# A minibinder on the helical face of a phage integrase SAM-like domain

The surface that the binder covers is mostly helical, with aromatic and aliphatic side chains lying among charged ones and a loop at one edge. It belongs to a bacterial phage integrase N-terminal SAM-like domain-containing protein.

Target sequence: MRETKTKDLDNVFFWETAWRFLDYELLKIRKKSLNTVAAYRASLNIYIDYLENVKGIRRENICFSDLGKENLKEYLMWMTEDKKWSPKTCNLRMTAIRSLLSYASEECIDITPLSVSSKTGPMSRFSAN

Starting minibinder, 63 residues: MKEKKDTKGYFDDESFAAFKKLLKIAESMIKYMRENGYSEEDIKEFREFVAKLFKEFWRKLPR

All structures and outcomes here are computed predictions, and none has been checked by experiment. Each design is made from the best one so far, called the template, and compared with it. The first template is the starting minibinder, which has no reliably modelled position on the target.

## The binder's second and third helices

The predicted outcome for E27Y, set against the template, is a wash. An aromatic ring replaces a carboxylate in the binder's second helix, but the binder still finds no definite place on the target, so there are no contacts to compare.

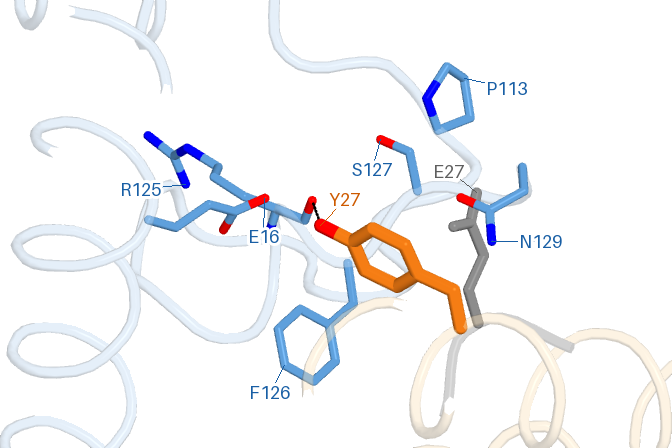
E27Y, with the old side chain gray, the new one orange, and target residues including Glu16, Arg125 and Phe126 blue. Throughout, dashed lines are the polar contacts of just the one model drawn; the text counts only contacts that most of the models share.

The R47M swap seems to do nothing for predicted binding. Trading a positive charge in the third helix for a flexible, nonpolar side chain leaves the placement just as uncertain.

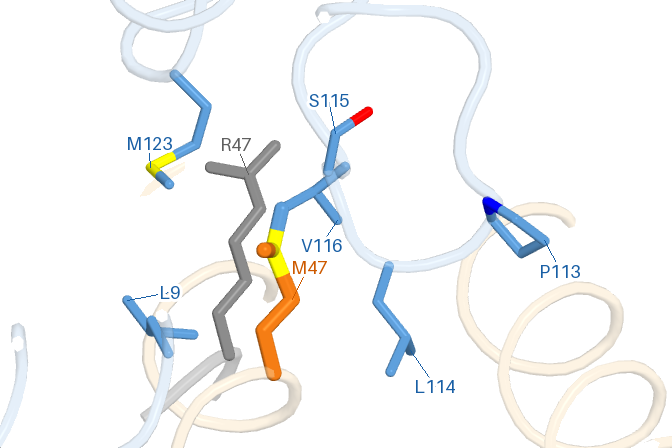
R47M, with target residues including Leu9, Leu114 and Met123.

## The loop and helices around target Trp15 and Trp19

The F11L/F16G design is predicted to be a far stronger binder than the template. A definite pose emerges, in which binder Leu11, in the loop before the second helix, lies against target Trp15, Trp19, Leu22, Leu44, Asn45 and Ile48, with backbone hydrogen bonds to Arg41 and Asn45. Binder Gly16, in the second helix, only grazes target Trp19. Leucine may fit this largely nonpolar site better than a rigid ring, or removing the ring at position 16 may clear an obstruction. Neither swap is isolated, and both enter the template.

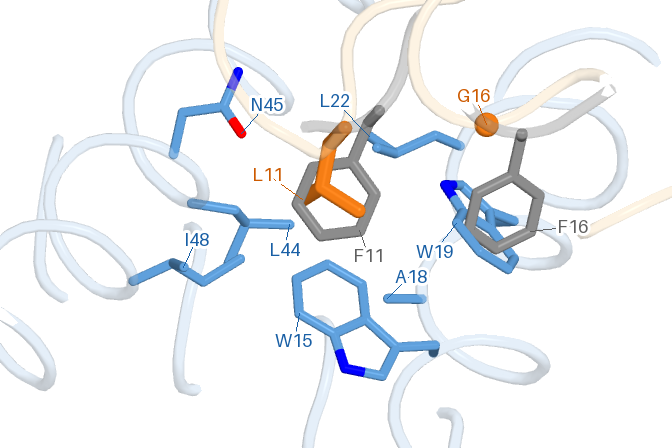
F11L/F16G, with target residues including Trp15, Trp19, Leu22 and Leu44.

With L23E/F54E, the design is expected to bind the target far worse. In the template, binder Leu23 in the second helix rests on target Val12, Glu16 and Trp19, while binder Phe54 in the third covers target Val12, Trp15 and Trp19. With glutamate at both, no reliable pose remains, plausibly because carboxylates are costly to strip of water against a nonpolar surface.

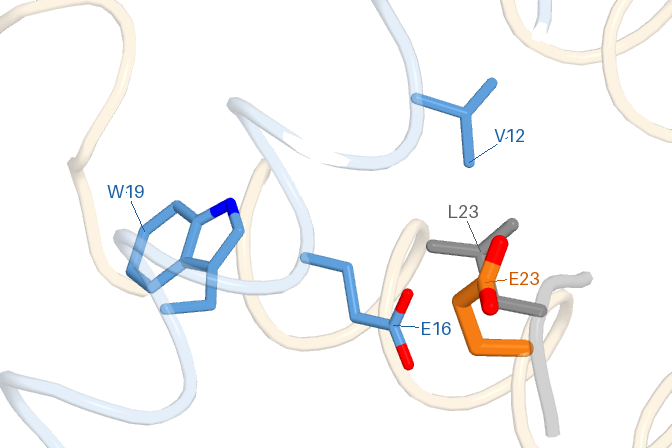
L23E, with target Val12, Glu16 and Trp19.

The pair Y10V/P62D underperforms the template by a wide predicted margin. Tyr10, in the binder's loop, contacts target Trp15, Ile48 and Arg59 and hydrogen-bonds to Glu52 and Arg59. Valine keeps the packing partners and a backbone bond to target Asn45, but neither side-chain bond. In the binder's tail, Pro62 brushes target Arg59, whereas Asp62 holds no lasting contact. The pose shifts, and binder Asp13 loses its salt bridge to target Arg41. Either swap could be responsible.

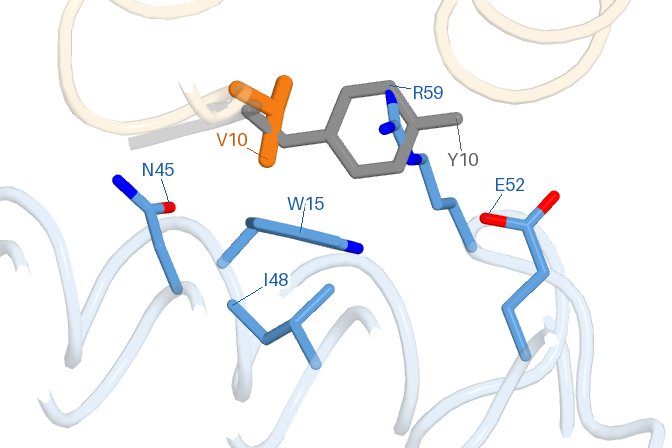
Y10V, with target Trp15, Asn45, Ile48, Glu52 and Arg59.

With Y10F alone, predicted binding stays put. Binder Phe10 keeps target Trp15, Arg59 and the backbone bond to Asn45, while giving up Ile48 and the side-chain hydrogen bonds. The tyrosine hydroxyl thus appears dispensable, perhaps because water serves its partners equally well. The template is unchanged.

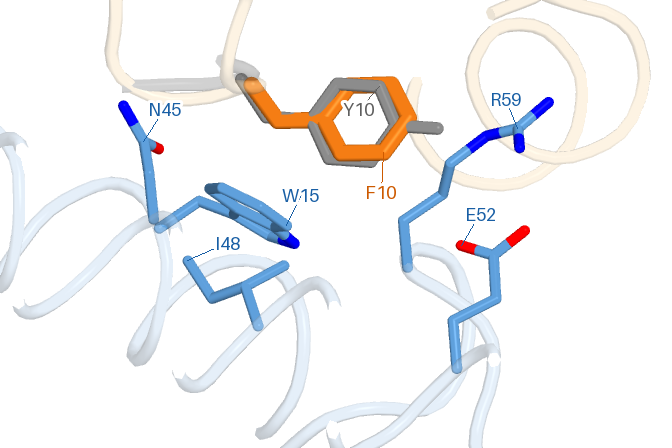
Y10F, with target Trp15, Asn45, Ile48, Glu52 and Arg59.

## The third helix, the tail and the neighbouring loop

The computed outcome for F54Y/R63M, relative to the template, is a large loss. The binder no longer has a dependable placement. The first swap adds a hydroxyl to a ring lying on target Val12, Trp15 and Trp19, where it may lack a partner. The second removes the salt bridge from Arg63 in the binder's tail to target Glu52, along with a like-charge approach to target Arg59. Their effects cannot be separated.

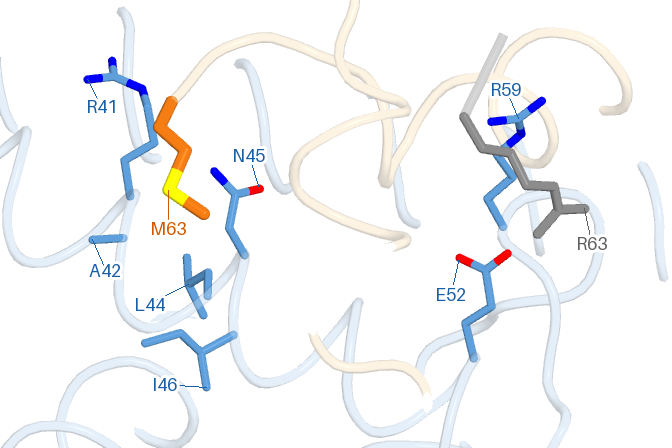
R63M laid onto the template's pose, with target residues including Asn45, Glu52 and Arg59.

The A51K swap seems to hurt predicted binding. Binder Ala51, in the third helix, sits against target Asp8 and Leu9, but lysine merely skims Asp8 and forms no salt bridge. Nearby, binder Glu48 loses its packing against target Lys5, and binder Phe54 leaves target Trp15. The helices probably approach too closely here for a long side chain.

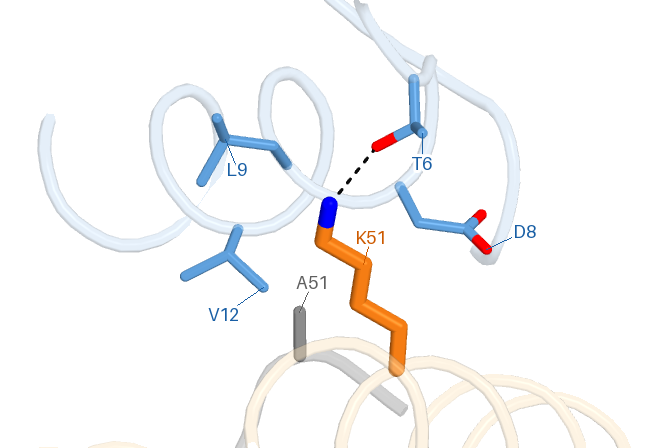
A51K, with target Thr6, Asp8, Leu9 and Val12.

The Y10F/L61A design is essentially no different from the template in modelled binding. Binder Phe10 again lacks the hydroxyl's bonds, and now touches target Trp19 as well as Trp15 and Arg59. In the binder's tail, Ala61 loses the backbone bond that Leu61 makes to target Arg59. The pose shifts, bringing binder Leu11 and Asp12 against target Arg41, which may offset the losses. Neither swap is kept.

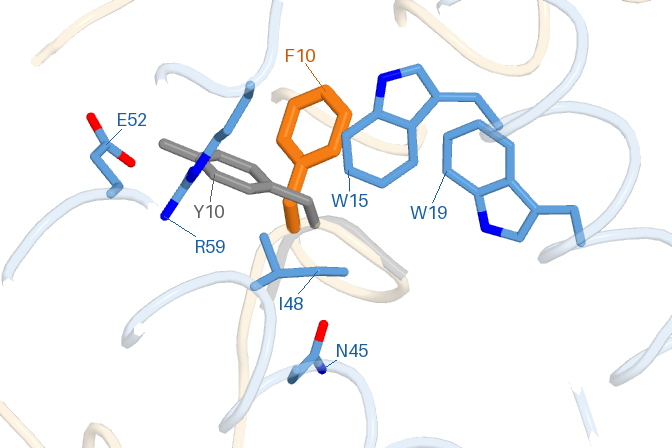
Y10F, with target residues including Trp15, Trp19 and Arg59.

With A51Q/R59E, the design is predicted to bind much worse. Binder Gln51 loses alanine's contacts with target Asp8 and Leu9. Further along the third helix, the binder's own Arg59 lightly touches target Arg59 and Glu60, and its replacement makes no stable contact. Binder Phe19 gains packing, while binder Leu23 leaves target Trp19. The result fits a need for a small residue at position 51, though the charge reversal may contribute.

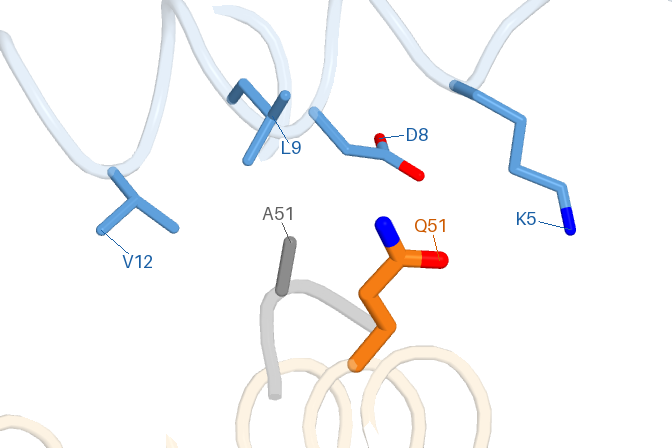
A51Q, with target Lys5, Asp8, Leu9 and Val12.

## Target Asp23, Arg41 and the adjoining tryptophans

The pair G9H/D13R falls short of the template in predicted binding. Binder His9, like the loop glycine it replaces, hardly reaches target Asn45. Binder Asp13, in the second helix, forms a salt bridge with target Arg41 while lying near the like-charged Asp23. Arginine contacts both but sets positive against positive at Arg41. Binder Tyr10 also trades hydrogen bonds to target Asn45 and Arg59 for one to Asp49. Lost glycine flexibility or the altered charges could explain the decline.

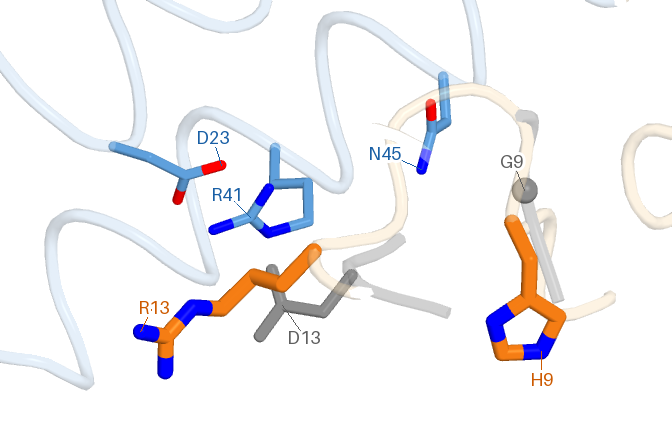
G9H/D13R, with target Asp23, Arg41 and Asn45.

With K20M/W58I, predicted binding goes up. Binder Lys20, in the second helix, touches target Trp19 and pairs with Asp23; methionine gives up that salt bridge and lies along target Glu16, Trp19 and Arg20. In the third helix, binder Ile58 keeps the tryptophan's packing partners, target Trp15, Trp19, Arg59 and Glu60, without its backbone bond to Arg59. The pose shifts, and binder Tyr10 gains a hydrogen bond to target Asp49. A smaller residue beside the target's tryptophans may let the helices settle better, but the credit belongs to the pair, and both are carried forward.

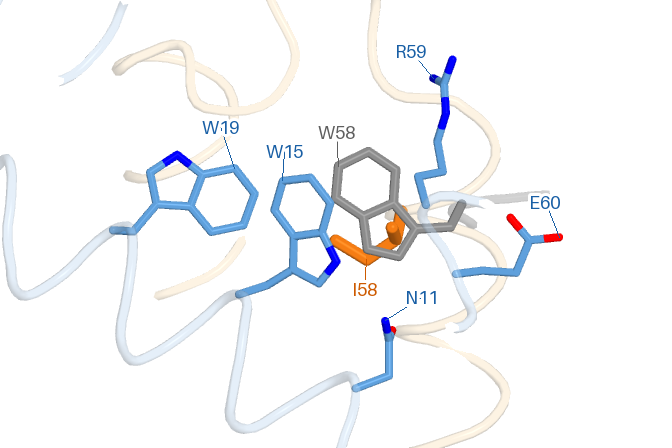
W58I, with target Asn11, Trp15, Trp19, Arg59 and Glu60.

The predicted outcome for D13K/Y32R, against the new template, is a draw. Binder Asp13 now only skirts target Asp23 and Arg41, so there is no salt bridge to lose, and lysine rests against Asp23. Binder position 32, in the same helix, makes no sustained contact as either tyrosine or arginine. The template stands.

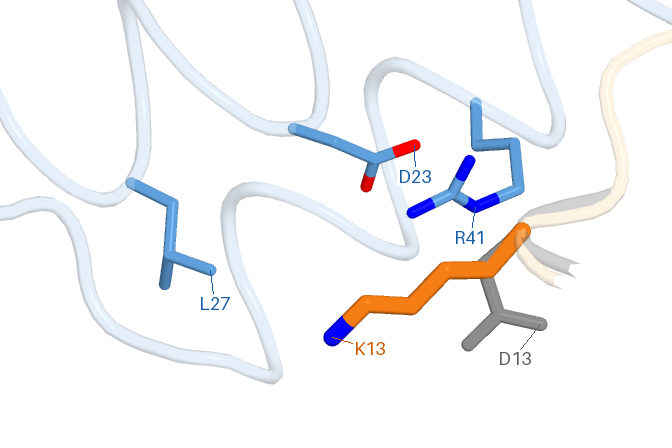
D13K, with target Asp23, Leu27 and Arg41.

## The flanks at target Leu9 and Asn45

The Y10F/E48L swaps seem to help predicted binding. Binder Phe10 keeps target Trp15 and Arg59, sheds tyrosine's hydrogen bonds to Asp49 and Glu52, and regains the backbone bond to Asn45. In the third helix, binder Leu48 gives up a salt bridge to target Lys5 but still lies against it and also reaches Leu9. Binder Ile58 and Arg59 gain backbone bonds to target Arg59. Since Y10F alone is neutral on an earlier template, the added nonpolar contact is a plausible cause, though it is not isolated. Both swaps join the template.

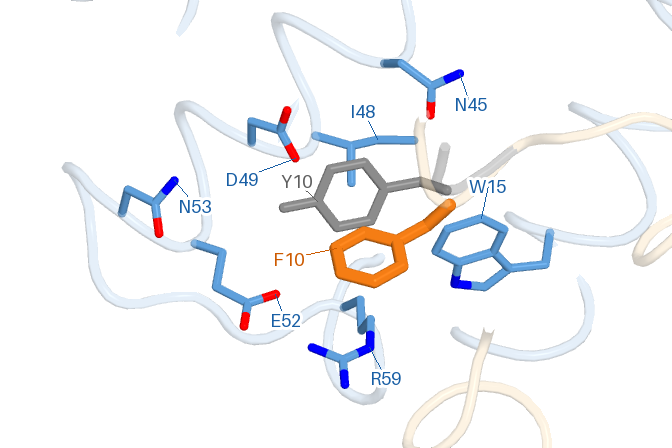
Y10F, with target residues including Trp15, Asn45, Asp49 and Arg59.

The K8A design is about level with the template in computed binding. Lys8, in the binder's loop, makes only glancing contact with target Asn45, and alanine makes none that persists. This side chain appears to contribute little, and the swap is not kept.

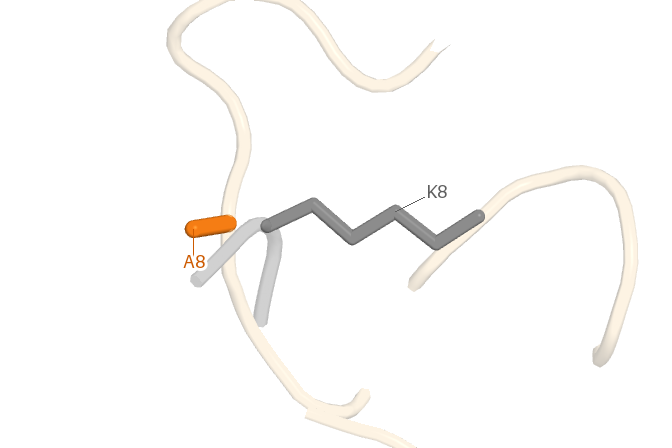
K8A, with no target residue near enough to be drawn.

With K44M, the design is expected to bind the target better. Binder Lys44, in the third helix, has no settled contact, whereas methionine just reaches target Leu9, and binder Arg47 now rests on that leucine too. The direct contact is too light to explain much, but a less charged helix face may sit more easily here. Met44 enters the template.

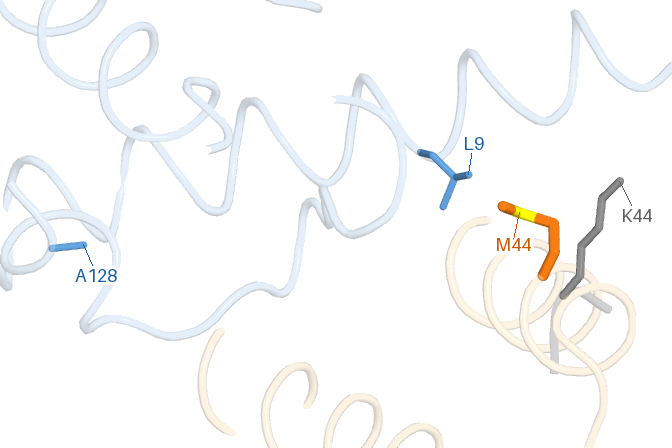
K44M, with target Leu9 and Ala128.

## The pocket at target Leu22 and Leu44

The pair L11N/L61M is predicted to underperform the template badly. Binder Leu11 nestles among target Trp15, Ala18, Trp19, Leu22, Leu44 and Ile48, with backbone bonds to Arg41 and Asn45; asparagine maintains none of this. Binder Met61 keeps leucine's contacts with both target tryptophans and adds target Arg59. The pose shifts, and binder Asp12 and Ser15 lose contacts with target Trp19. A polar amide in a nonpolar pocket is the likelier cause, although the swaps come together.

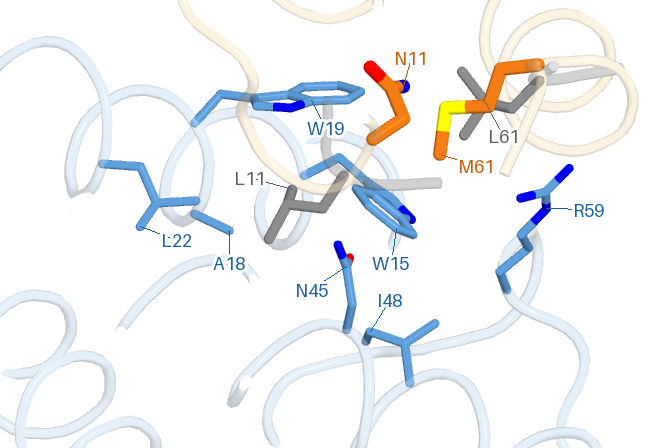
L11N/L61M, with target residues including Trp15, Trp19, Leu22 and Arg59.

With L11I, predicted binding goes down sharply. Binder Ile11 touches most of the same pocket but loses target Ala18 and the backbone bond to Arg41. Binder Ser15 also leaves target Trp19, and binder Arg63 loses a salt bridge to target Asp49. Other contacts form, including a salt bridge from binder Asp13 to target Arg41, so the contacts do not fully explain the size of the drop. Branching next to the backbone may keep isoleucine from seating as leucine does.

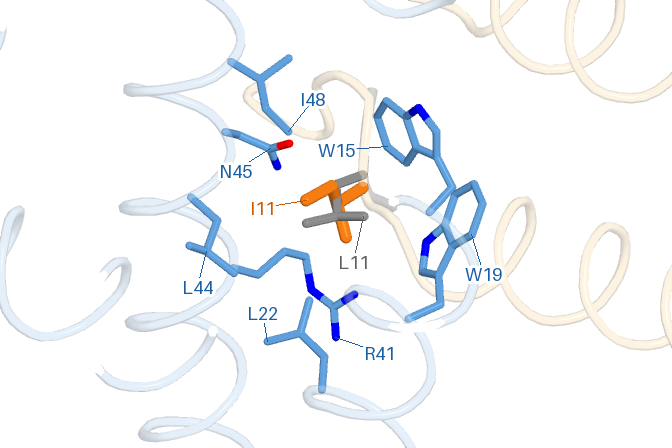
L11I, with target residues including Trp15, Leu22, Arg41 and Leu44.

## The interface as a whole

The best design carries Y10F/F11L/F16G/K20M/K44M/E48L/W58I. It is predicted to bind far better than the starting minibinder, and its interface is modelled with confidence.

Final sequence: MKEKKDTKGFLDDESGAAFMKLLKIAESMIKYMRENGYSEEDIMEFRLFVAKLFKEFIRKLPR

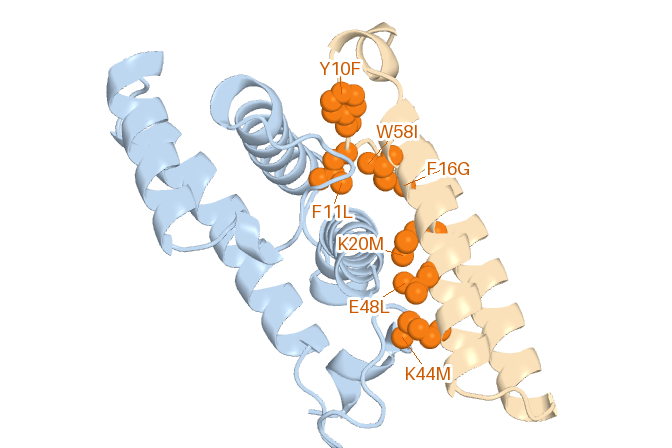
The whole final complex, with the target pale blue, the binder pale orange, and side chains that differ from the start as orange spheres.

The predictions favor a binder that surrounds target Trp15 and Trp19 with nonpolar side chains. In the binder's loop they favor leucine at position 11, with backbone bonds to target Arg41 and Asn45, and an aromatic ring at 10 that needs no hydroxyl. Binder Phe19, Met20, Leu23, Phe54, Ile58 and Leu61 extend the cover across the tryptophans and target Val12 and Glu16, although alanine at 61 is tolerated on an earlier template. Binder Gly16, Met20, Leu48 and Ile58 are each supported only as half of a pair.

Toward target Leu9, the predictions favor a small alanine at binder position 51 and nonpolar residues at 44 and 48. Salt bridges line the edge, from binder Lys55 to target Asp8 and from binder Arg63 to target Asp49, while the swaps tried at binder positions 8 and 32 make little difference.

The clearest things to avoid in the binder are isoleucine at 11 and a long side chain at 51. Paired swaps also argue against asparagine at 11, valine at 10, and added charge or polarity at 23 and 54. On this surface, the predictions favor nonpolar side chains whose size and branching suit the site.